# Editing an antibody Fv against T cell receptor beta variable 16

Target, human T cell receptor beta variable 16: EEVAQTPKHLVRGEGQKAKLYCAPIKGHSYVFWYQQVLKNEFKFLISFQNENVFDETGMPKERFSAKCLPNSPCSLEIQATKLEDSAVYFCASSQ

Starting antibody Fv: VH: QVQLQQSGAELAKPGASVNLSCKASGYNIEIYALHWVKQRPGQGLEWIGYILAILGVISYNQQFKDKATLTADKSSSTAYMQLSRLTYEDSSVYYCARVTITRGTNSGFMGVWGTGTTVTVSS VL: DVLMTQIPLSLPVSLGDQASISCRSSQNLVYSLGNNYLEWYLQKPGQSPKLLIYKGSNRASGVPDRFSGSGSGTDFTLKISRVEAEDLGVYYCFQSFHEPYTFGSGTKLEIK

Co-folded model of the target and the binder:
Amino acid sequence: EEVAQTPKHLVRGEGQKAKLYCAPIKGHSYVFWYQQVLKNEFKFLISFQNENVFDETGMPKERFSAKCLPNSPCSLEIQATKLEDSAVYFCASSQ
Amino acid sequence: QVQLQQSGAELAKPGASVNLSCKASGYNIEIYALHWVKQRPGQGLEWIGYILAILGVISYNQQFKDKATLTADKSSSTAYMQLSRLTYEDSSVYYCARVTITRGTNSGFMGVWGTGTTVTVSS
Amino acid sequence: DVLMTQIPLSLPVSLGDQASISCRSSQNLVYSLGNNYLEWYLQKPGQSPKLLIYKGSNRASGVPDRFSGSGSGTDFTLKISRVEAEDLGVYYCFQSFHEPYTFGSGTKLEIK
């Protein structure tokens, strides 16, 4: 039930690439990425079990990509950010 | 396909508690916000709150914070709302509803609704 | 709390009529990029509510194009261009911007 939320990443959709990193708590096998536009609104994007995508139903099909590699932080990348991408992004991890 | 199946009708006396369930199929109940809504007989809808279990986030309408307790159990894919210290004013149909996921949309709109549970409080 | 005022409370129609329902919010519901946190739901007799419109004007999947939402900020309108029997029921507006989230009082669309 532990949630590891490392730094929230403010993205301003200004046309540039954004690449965000997440280091899950040691021993956690699941990683979850969220987009937060308003204080109490959380849009699920993608989840991983270890290196594998577990659920990607919330990911936009274009410009967004994510990966988790062995012994590396997980990453979320947004190419050519748009104003609609402006939000706080963060991850959570769980066992 | 995503579905929410709610528990059956409850009869209760004033002062008692009931535990209403909302079982999810077709998705992981923990990762999307699940809202609860009250509807008194012949009347409108009233927002109770939501739970987003994976993040440990629970938000209540202040009017319900001492009435309702929201929980979720990932192993059974079931969310619960306990209503405590029941009064006749708590007699209502209670709905659970999950936010809809569309490309690029935010949470906050309820696209999948449960079947509703009728609670009747009487002596 | 944000008060959501719907007018009319009851709307008798003949099939094929146009129908128009007004929803007014006591507080602004627009956020960045003109996004309006305003939804419309239909509850048919004996059924759970069903989402019709989100973000003020976007039709949910499977909703016929005779339904349209418009307005911004505090004043919103739902229109039905040609009422069909399956459209009868109670319509609710709902704001999802300011906690606690609140519904309008409802508008019952019924046959004259």
């Amino acid at each position: 039930e532990e949630v590891a939320q490392t730094p929230k990443h403010l993205v301003r959709g200004e046309g540039q690439k954004a690449k965000l990193y997440c280091a899950p708590i040691k021993g956690h096998s699941y990683v979850f990425w969220y987009q937060q536009v308003l204080k109490n609104e959380f849009k699920f994007l993608i989840s991983f079990q270890n290196e594998n995508v577990f659920d990607e139903t919330g990911m936009p099909k274009e410009r967004f990509s994510a990966k988790c590699l062995p012994n590396s932080p997980c990453s979320l990348e947004i190419q050519a950010t748009k104003l609609e991408d402006s939000a706080v992004y963060f991850c959570a991890s769980s066992q | 396909q995503v579905q929410l199946q709610q528990s059956g009708a409850e009869l209760a006396k004033p002062g008692a508690s009931v535990n209403l369930s909302c079982k999810a199929s077709g998705y992981n109940i923990e990762i999307y916000a699940l809202h609860w809504v009250k509807q008194r007989p012949g009347q409108g809808l009233e927002w109770i709150g939501y739970i987003l279990a994976i993040l440990g986030v629970i938000s209540y309408n202040q009017q319900f914070k001492d009435k309702a307790t929201l929980t979720a159990d990932k192993s059974s894919s079931t969310a619960y709302m306990q209503l405590s210290r029941l009064t006749y004013e708590d007699s209502s149909v209670y709905y659970c509803a999950r936010v809809t996921i569309t490309r690029g949309t935010n949470s906050g709109f309820m696209g999948v609704w449960g079947t509703g549970t009728t609670v009747t409080v009487s002596s | 709390d944000v008060l959501m005022t719907q007018i009319p409370l009851s709307l008798p129609v003949s099939l094929g009529d146009q129908a128009s329902i007004s929803c007014r919010s006591s507080q602004n519901l627009v956020y960045s990029l003109g996004n309006n946190y305003l939804e419309w739901y239909l509850q048919k007799p004996g059924q759970s509510p069903k989402l019709l419109i989100y973000k003020g004007s976007n039709r949910a999947s499977g909703v016929p194009d005779r339904f349209s939402g418009s307005g911004s900020g505090t004043d919103f309108t739902l229109k039905i261009s040609r009422v069909e029997a399956e459209d009868l029921g109670v319509y609710y507006c709902f704001q999802s911007f300011h906690e606690p989230y609140t519904f309008g009082s409802g508008t019952k669309l019924e046959i004259k």

Binder residues carry H: for the heavy chain or L: for the light chain, and target residues have no prefix. Numbering runs sequentially along each chain, without an antibody numbering scheme.

The site combines a hydrophobic patch, including Phe32, Tyr34, Phe42, Phe44 and Phe90, with a loop running from Val37 to Phe42. At the start, CDR-H1 and CDR-H2 cover the patch, the light chain meets the loop, and CDR-H3 reaches Lys61. All structures and binding effects here are model predictions, and experiments might show something different.

Each step is compared with the reference, the best design up to that point.

## Step 1: H:Tyr50→Thr/H:Ile54→Trp/H:Ser107→Ile

These three edits give a large predicted loss. In the reference, H:Tyr50 rests against Asn40 and hydrogen-bonds to its backbone, H:Ile54 lies on Phe32 and Tyr34, and H:Ser107 has no stable contact. The variant cannot be placed reliably on the target. Threonine may be too short to reach Asn40, or tryptophan too bulky for the patch, but the effects cannot be separated.

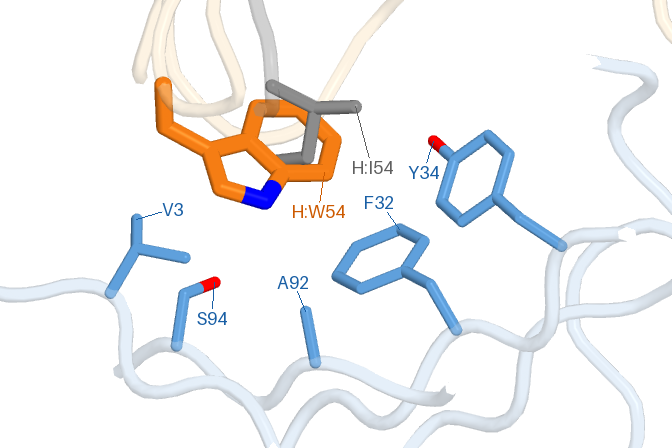
H:Ile54→Trp near Val3, Phe32 and Tyr34, with the old side chain gray, the new one orange and target residues blue. These views use one predicted model apiece and draw its polar contacts as dashes; only those that persist from model to model count as bonds in the text.

## Step 2: H:Leu55→Tyr

The predicted effect of H:Leu55→Tyr is strongly negative. The CDR-H2 leucine sits among Tyr34, Phe42 and Phe90, and with tyrosine the binding geometry becomes uncertain. A longer, rigid ring with a polar tip probably fits poorly among these aromatics. The starting design remains the reference.

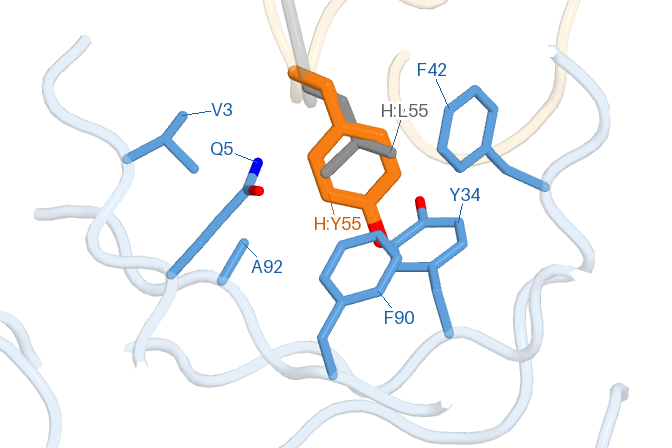
H:Leu55→Tyr near Tyr34, Phe42 and Phe90, with the variant laid onto the earlier design's pose.

## Step 3: H:Val57→Lys/H:Gly108→Gln/H:Phe109→Tyr

Together these edits bring a predicted gain. H:Lys57 keeps valine's contact with Phe42, as lysine's long hydrocarbon stem allows. In CDR-H3, where glycine made no lasting contact, H:Gln108 hydrogen-bonds to the Phe42 backbone and leans on Lys43. Position 109 stays out of contact with either ring. The glutamine is a plausible contributor, though it is not tested alone. All three edits enter the reference.

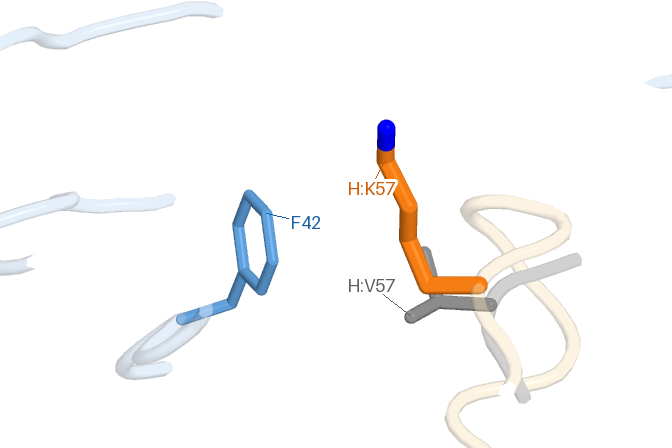
H:Val57→Lys beside Phe42.

## Step 4: H:Leu52→His/H:Ile58→Thr/H:Thr102→Val

A large predicted loss follows this combination. H:Leu52 lies against Phe42, whereas the more polar histidine contacts Tyr34 instead. The backbone hydrogen bond between H:Thr102 and Lys43 gives way to a marginal contact with valine, and position 58 engages the target in neither form. Weaker contacts at Phe42 and Lys43 could both matter, and the edits are dropped.

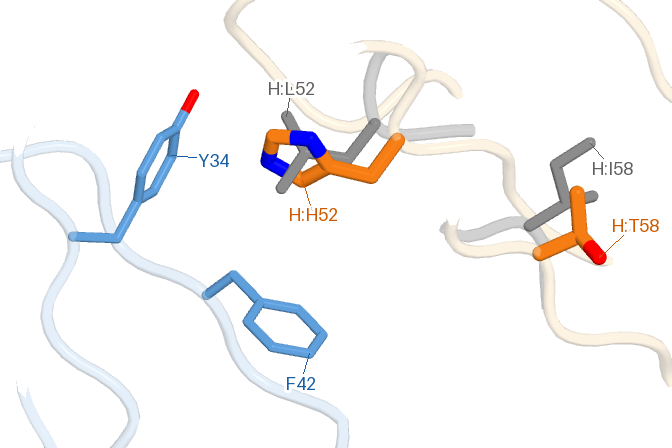
H:Leu52→His and H:Ile58→Thr, with Tyr34 and Phe42.

## Step 5: H:Ala33→Gln

For H:Ala33→Gln in CDR-H1, the predicted effect is positive. Alanine has no stable contact, while glutamine reaches the Phe42 backbone and forms a hydrogen bond. H:Tyr50 also settles against Asn40, although H:Tyr32 loses its bond to Thr57. An amide on a flexible arm appears well suited to the exposed backbone here. The edit is carried forward.

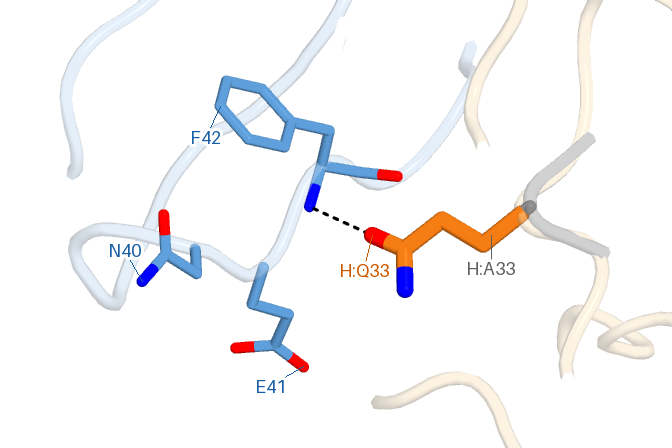
H:Ala33→Gln beside Asn40, Glu41 and Phe42.

## Step 6: H:Asn106→Glu

H:Asn106→Glu produces a predicted loss. The CDR-H3 asparagine only grazes Lys43. The variant adds a backbone hydrogen bond to that residue, and H:Ile101 gains contact with Thr57, so the contacts do not explain the result. One possibility is that the negative charge is unwelcome on a surface that also carries Glu84 and Asp85. Asparagine stays.

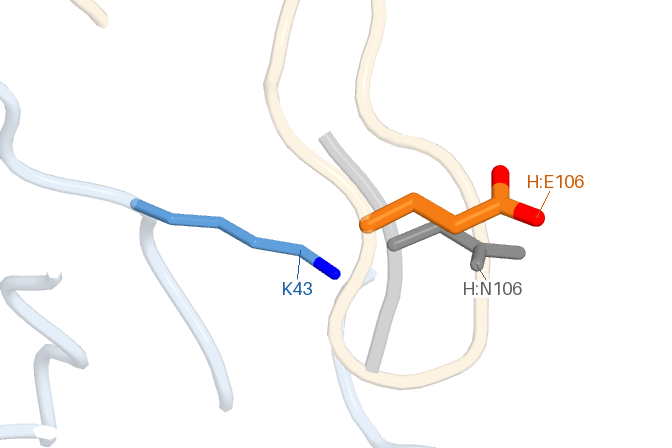
H:Asn106→Glu beside Lys43.

## Step 7: H:Ile29→Leu

H:Ile29→Leu leaves predicted binding essentially unchanged. Neither isomer makes a lasting target contact from this CDR-H1 position, consistent with a neutral exchange of similar side chains. The reference keeps isoleucine.

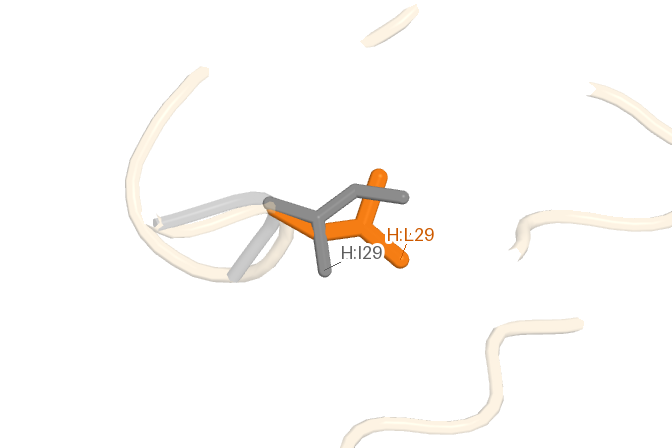
H:Ile29→Leu, with no target residue close enough to be drawn.

## Step 8: H:Ile101→Val

Shortening the side chain with H:Ile101→Val yields a predicted gain. Isoleucine contacts Lys43, Phe44 and Gly58, and valine trades Phe44 for Thr57 while keeping the other two. Both are hydrophobic and beta-branched, so removing one carbon may simply let CDR-H3 sit more comfortably against the target. Valine joins the reference.

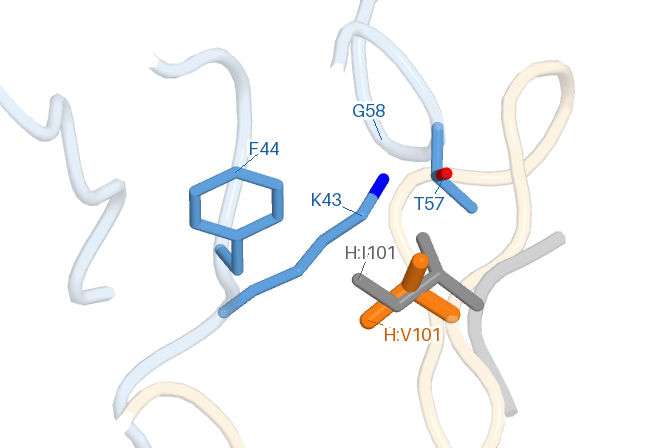
H:Ile101→Val among Lys43, Phe44, Thr57 and Gly58.

## Step 9: L:Ala60→Tyr

The predicted effect of L:Ala60→Tyr is negative. Neither residue at this CDR-L2 position has a stable target contact, yet CDR-H3 loses two hydrogen bonds: the backbone bond from H:Thr102 to Lys43, and the bond from H:Arg103 to the Met59 backbone. The added ring may disturb that loop indirectly. Alanine is retained.

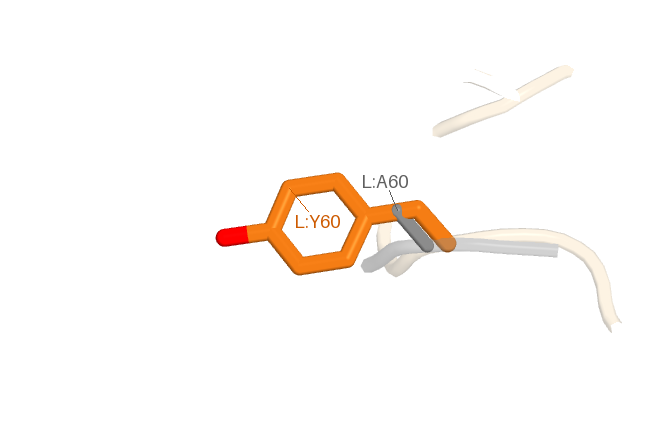
L:Ala60→Tyr, with no target residue near enough to be shown.

## Step 10: H:Tyr50→Arg/L:Tyr31→His/L:Phe97→Ser

Replacing these three aromatics causes a large predicted loss. In the reference they surround one target loop, with H:Tyr50 on Asn40, L:Tyr31 on Val37 and Leu38, and L:Phe97 on Leu38. No dependable pose emerges for the variant. The polar replacements probably cover the loop less well, but no single edit can be blamed, and none is kept.

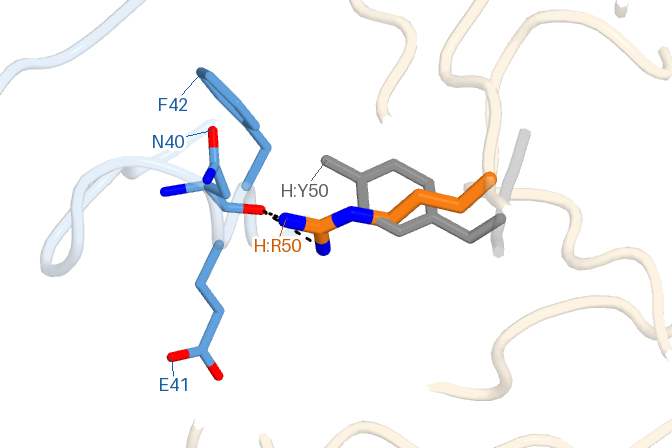
H:Tyr50→Arg near Asn40, Glu41 and Phe42.

## Step 11: H:Ser107→Asp

With H:Ser107→Asp comes a predicted loss. Both side chains merely brush Lys43, so the new charge gains no salt bridge. Elsewhere, H:Arg103 loses its packing on Met59 while L:Tyr37 gains packing on Glu41. An unpaired carboxylate or a shift in CDR-H3 might account for the cost. Serine remains.

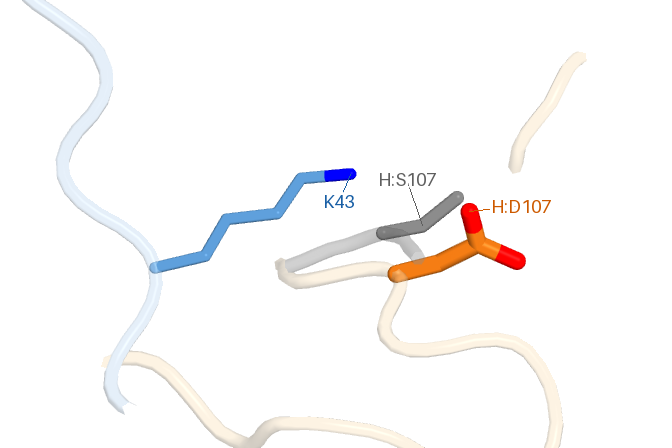
H:Ser107→Asp near Lys43.

## Step 12: H:Thr102→Pro

H:Thr102→Pro has a negative predicted effect. The backbone bond from threonine to Lys43 disappears, H:Val101 leaves Thr57, and H:Arg103 lets go of Met59. A new backbone bond from H:Thr105 to Lys43 and packing of L:Tyr37 on Glu41 apparently do not compensate. Proline restricts the backbone and lacks an amide hydrogen, which could reshape the loop. Since the valine variant in step 4 also loses this bond, threonine's hydroxyl may help support the local conformation. The reference is unchanged.

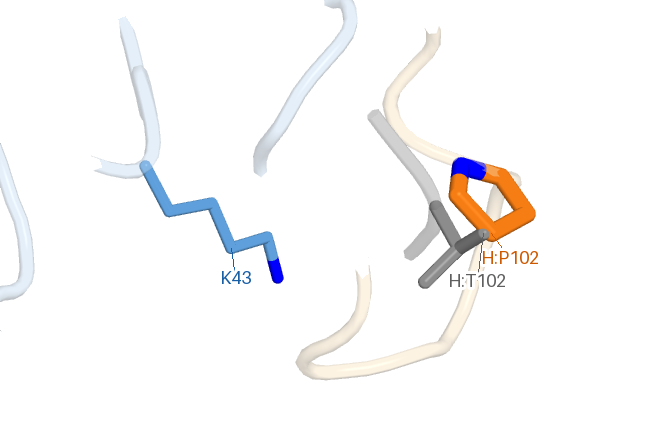
H:Thr102→Pro beside Lys43.

## Step 13: L:Glu99→Ser

Predicted binding holds about level with L:Glu99→Ser. The CDR-L3 glutamate touches and hydrogen-bonds to Asn40, which serine scarcely reaches. That bond seems to contribute little overall, perhaps because water can satisfy the same groups. Glutamate stays in the reference.

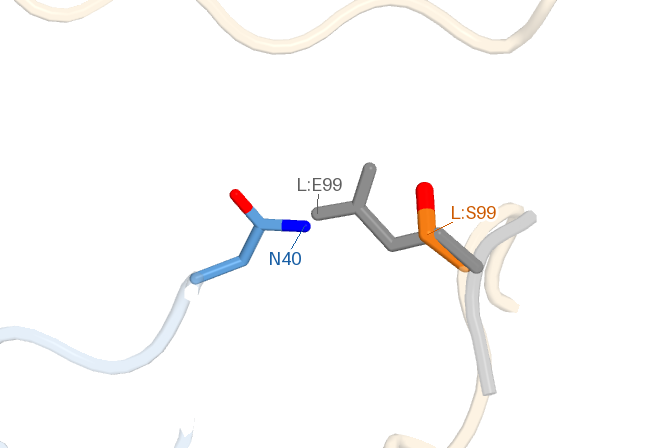
L:Glu99→Ser beside Asn40.

## Step 14: H:Ile29→Leu/H:Gln33→Ala/L:Tyr31→Asp

This set results in a predicted loss and is discarded. Position 29 remains out of contact, and it was neutral alone. Returning to H:Ala33 removes the bond to the Phe42 backbone, reversing the favorable edit of step 5. L:Asp31 loses tyrosine's contact with Leu38 and only skims Val37.

H:Tyr50 also loses packing on Asn40 and L:Tyr37 its bond to Glu41, while H:Asn106 picks up Val37 and L:Leu33 picks up Ser86. The reversal at position 33 probably contributes, and a charge beside two hydrophobic residues may add to the cost.

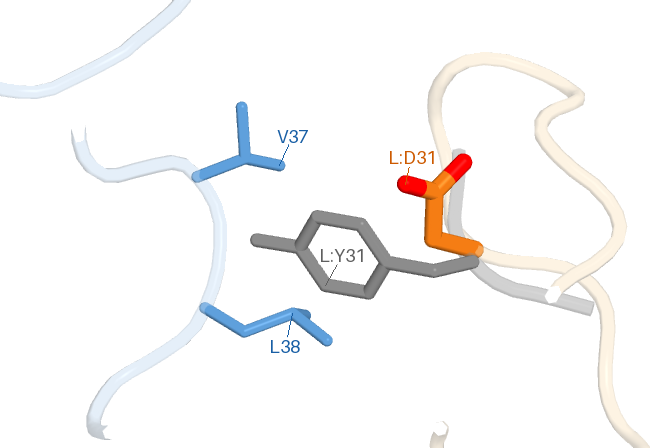
L:Tyr31→Asp beside Val37 and Leu38.

## Step 15: H:Asn106→Asp

H:Asn106→Asp gives a predicted loss. In the current reference, asparagine rests on Gln35 and hydrogen-bonds to the Glu84 backbone. Aspartate loses both contacts and keeps only a faint one with Lys43, although H:Gln108 gains Glu41. It has nearly the same shape as asparagine, but its charged side chain cannot donate a hydrogen bond. With step 6, this suggests that the position disfavors acids, and asparagine is kept.

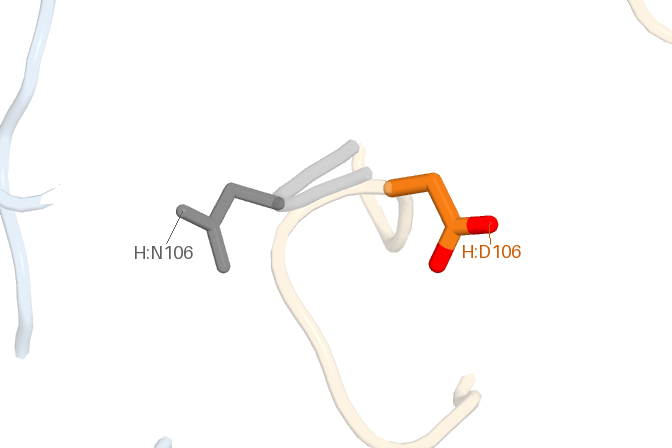
H:Asn106→Asp with the old binder laid onto the new pose and no target residue close enough to be drawn.

## Step 16: H:Ile54→Pro

The predicted effect of H:Ile54→Pro is large and negative. Isoleucine now spans Val3, Phe32 and Tyr34, of which proline retains only Tyr34. The backbone bond from H:Thr102 to Lys43 also goes, while L:Tyr37 gains packing on Glu41. Proline likely covers too little of the patch and may distort CDR-H2. The tryptophan variant of step 1 fits a need for an intermediate size, though it included other edits. Isoleucine stays.

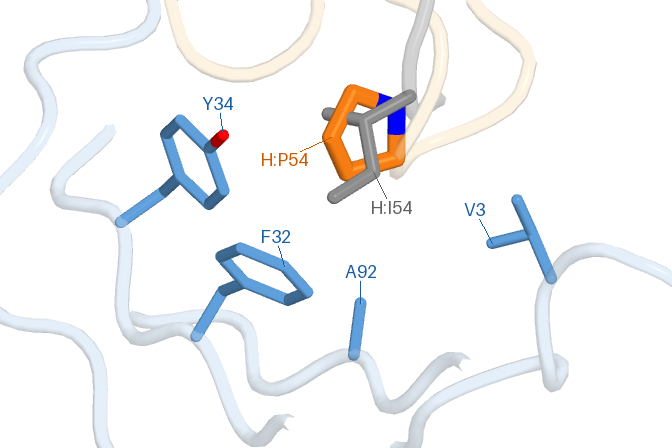
H:Ile54→Pro near Val3, Phe32, Tyr34 and Ala92.

## Step 17: H:Arg103→Tyr/H:Asn106→Arg/H:Ser107→Leu

These CDR-H3 edits lead to a large predicted loss. H:Tyr103 keeps Thr57 and Lys61 but gives up arginine's contacts with Gly58 and Met59, including the hydrogen bond. H:Arg106 leaves Gln35, keeps the bond to the Glu84 backbone, contacts Lys43 and Pro60, and forms a backbone bond to Lys43 and salt bridges with Glu84 and Asp85. It also approaches the like charge of Arg63. H:Leu107, like serine, hardly meets Lys43.

Elsewhere, H:Val101 loses Lys43 and Thr57 and H:Ile54 loses Val3, while H:Gln33 gains a bond to the Asn40 backbone and L:Tyr37 packs against Glu41. Lost packing and repulsion may outweigh the salt bridges, but the individual effects are unresolved. None of the edits is kept.

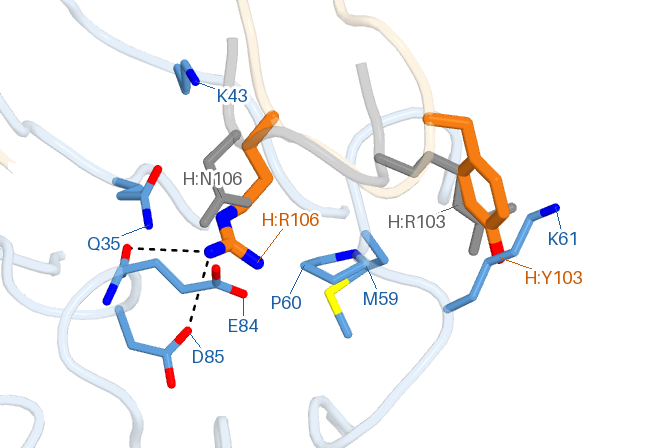
H:Asn106→Arg and H:Arg103→Tyr, with Gln35, Lys43, Met59, Lys61, Glu84 and Asp85.

## Step 18: L:Tyr31→Ile

L:Tyr31→Ile makes no appreciable predicted difference. Isoleucine keeps the CDR-L1 contact with Leu38 but loses Val37. L:Leu33 also leaves Leu83, and L:Tyr37 gains packing on Glu41. A hydrophobic contact with Leu38 appears sufficient here, without an aromatic ring. The reference retains tyrosine.

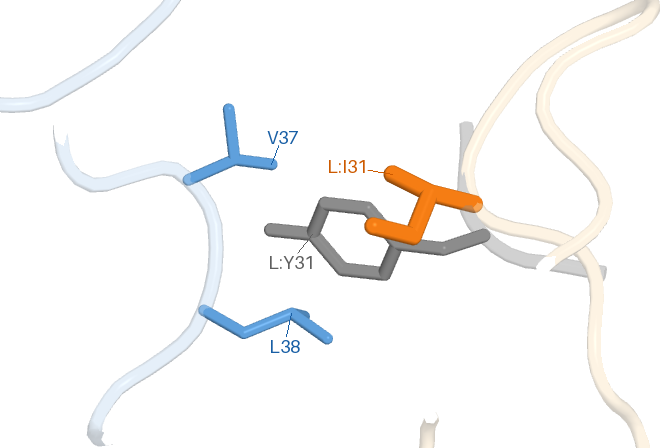
L:Tyr31→Ile beside Val37 and Leu38.

## The resulting design

The best design is the reference established in step 8: VH: QVQLQQSGAELAKPGASVNLSCKASGYNIEIYQLHWVKQRPGQGLEWIGYILAILGKISYNQQFKDKATLTADKSSSTAYMQLSRLTYEDSSVYYCARVTVTRGTNSQYMGVWGTGTTVTVSS VL: DVLMTQIPLSLPVSLGDQASISCRSSQNLVYSLGNNYLEWYLQKPGQSPKLLIYKGSNRASGVPDRFSGSGSGTDFTLKISRVEAEDLGVYYCFQSFHEPYTFGSGTKLEIK

It carries H:Ala33→Gln/H:Val57→Lys/H:Ile101→Val/H:Gly108→Gln/H:Phe109→Tyr and an unchanged light chain. Its predicted gain over the start is large, and its interface is modelled with confidence.

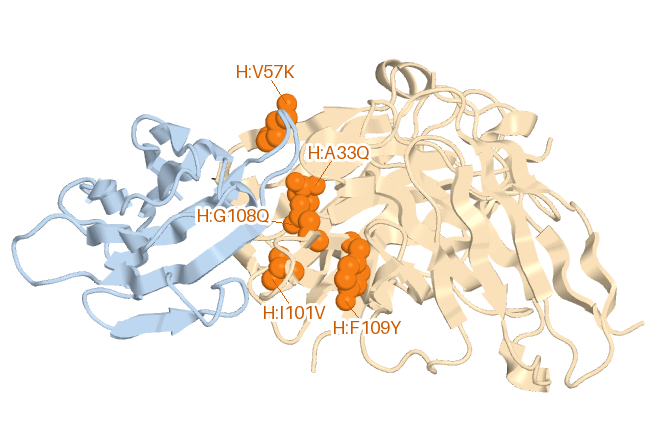
The whole final complex, with the target pale blue, the binder pale orange and the side chains that differ from the start shown as orange spheres.

## What this target wants from a binder

On the hydrophobic patch, the predictions favor medium-sized aliphatic side chains: H:Ile54 on Val3, Phe32 and Tyr34, and H:Leu55 on Phe42 and Phe90. H:Leu52, changed only in combination, and the untested H:Ile31 and H:Tyr32 complete this cover. At the Phe42 backbone they favor long, neutral hydrogen-bonding groups, with direct evidence for H:Gln33 and shared evidence for H:Gln108.

In CDR-H3, the favored arrangement has a compact H:Val101, H:Thr102 bonded to Lys43, H:Arg103 along Thr57 to Lys61, and a neutral H:Asn106 at the Glu84 backbone. The loop holding Leu38 and Asn40 appears to suit H:Tyr50, L:Phe97 and a hydrophobic residue at L:31, although the first two were changed only in groups. L:Glu99 is replaceable by serine.

The predictions argue against proline at H:54 or H:102, tyrosine at H:55 or L:60, and acidic side chains at H:106 or H:107. They also favor preserving the fit of CDR-H3 over adding polar contacts at its expense.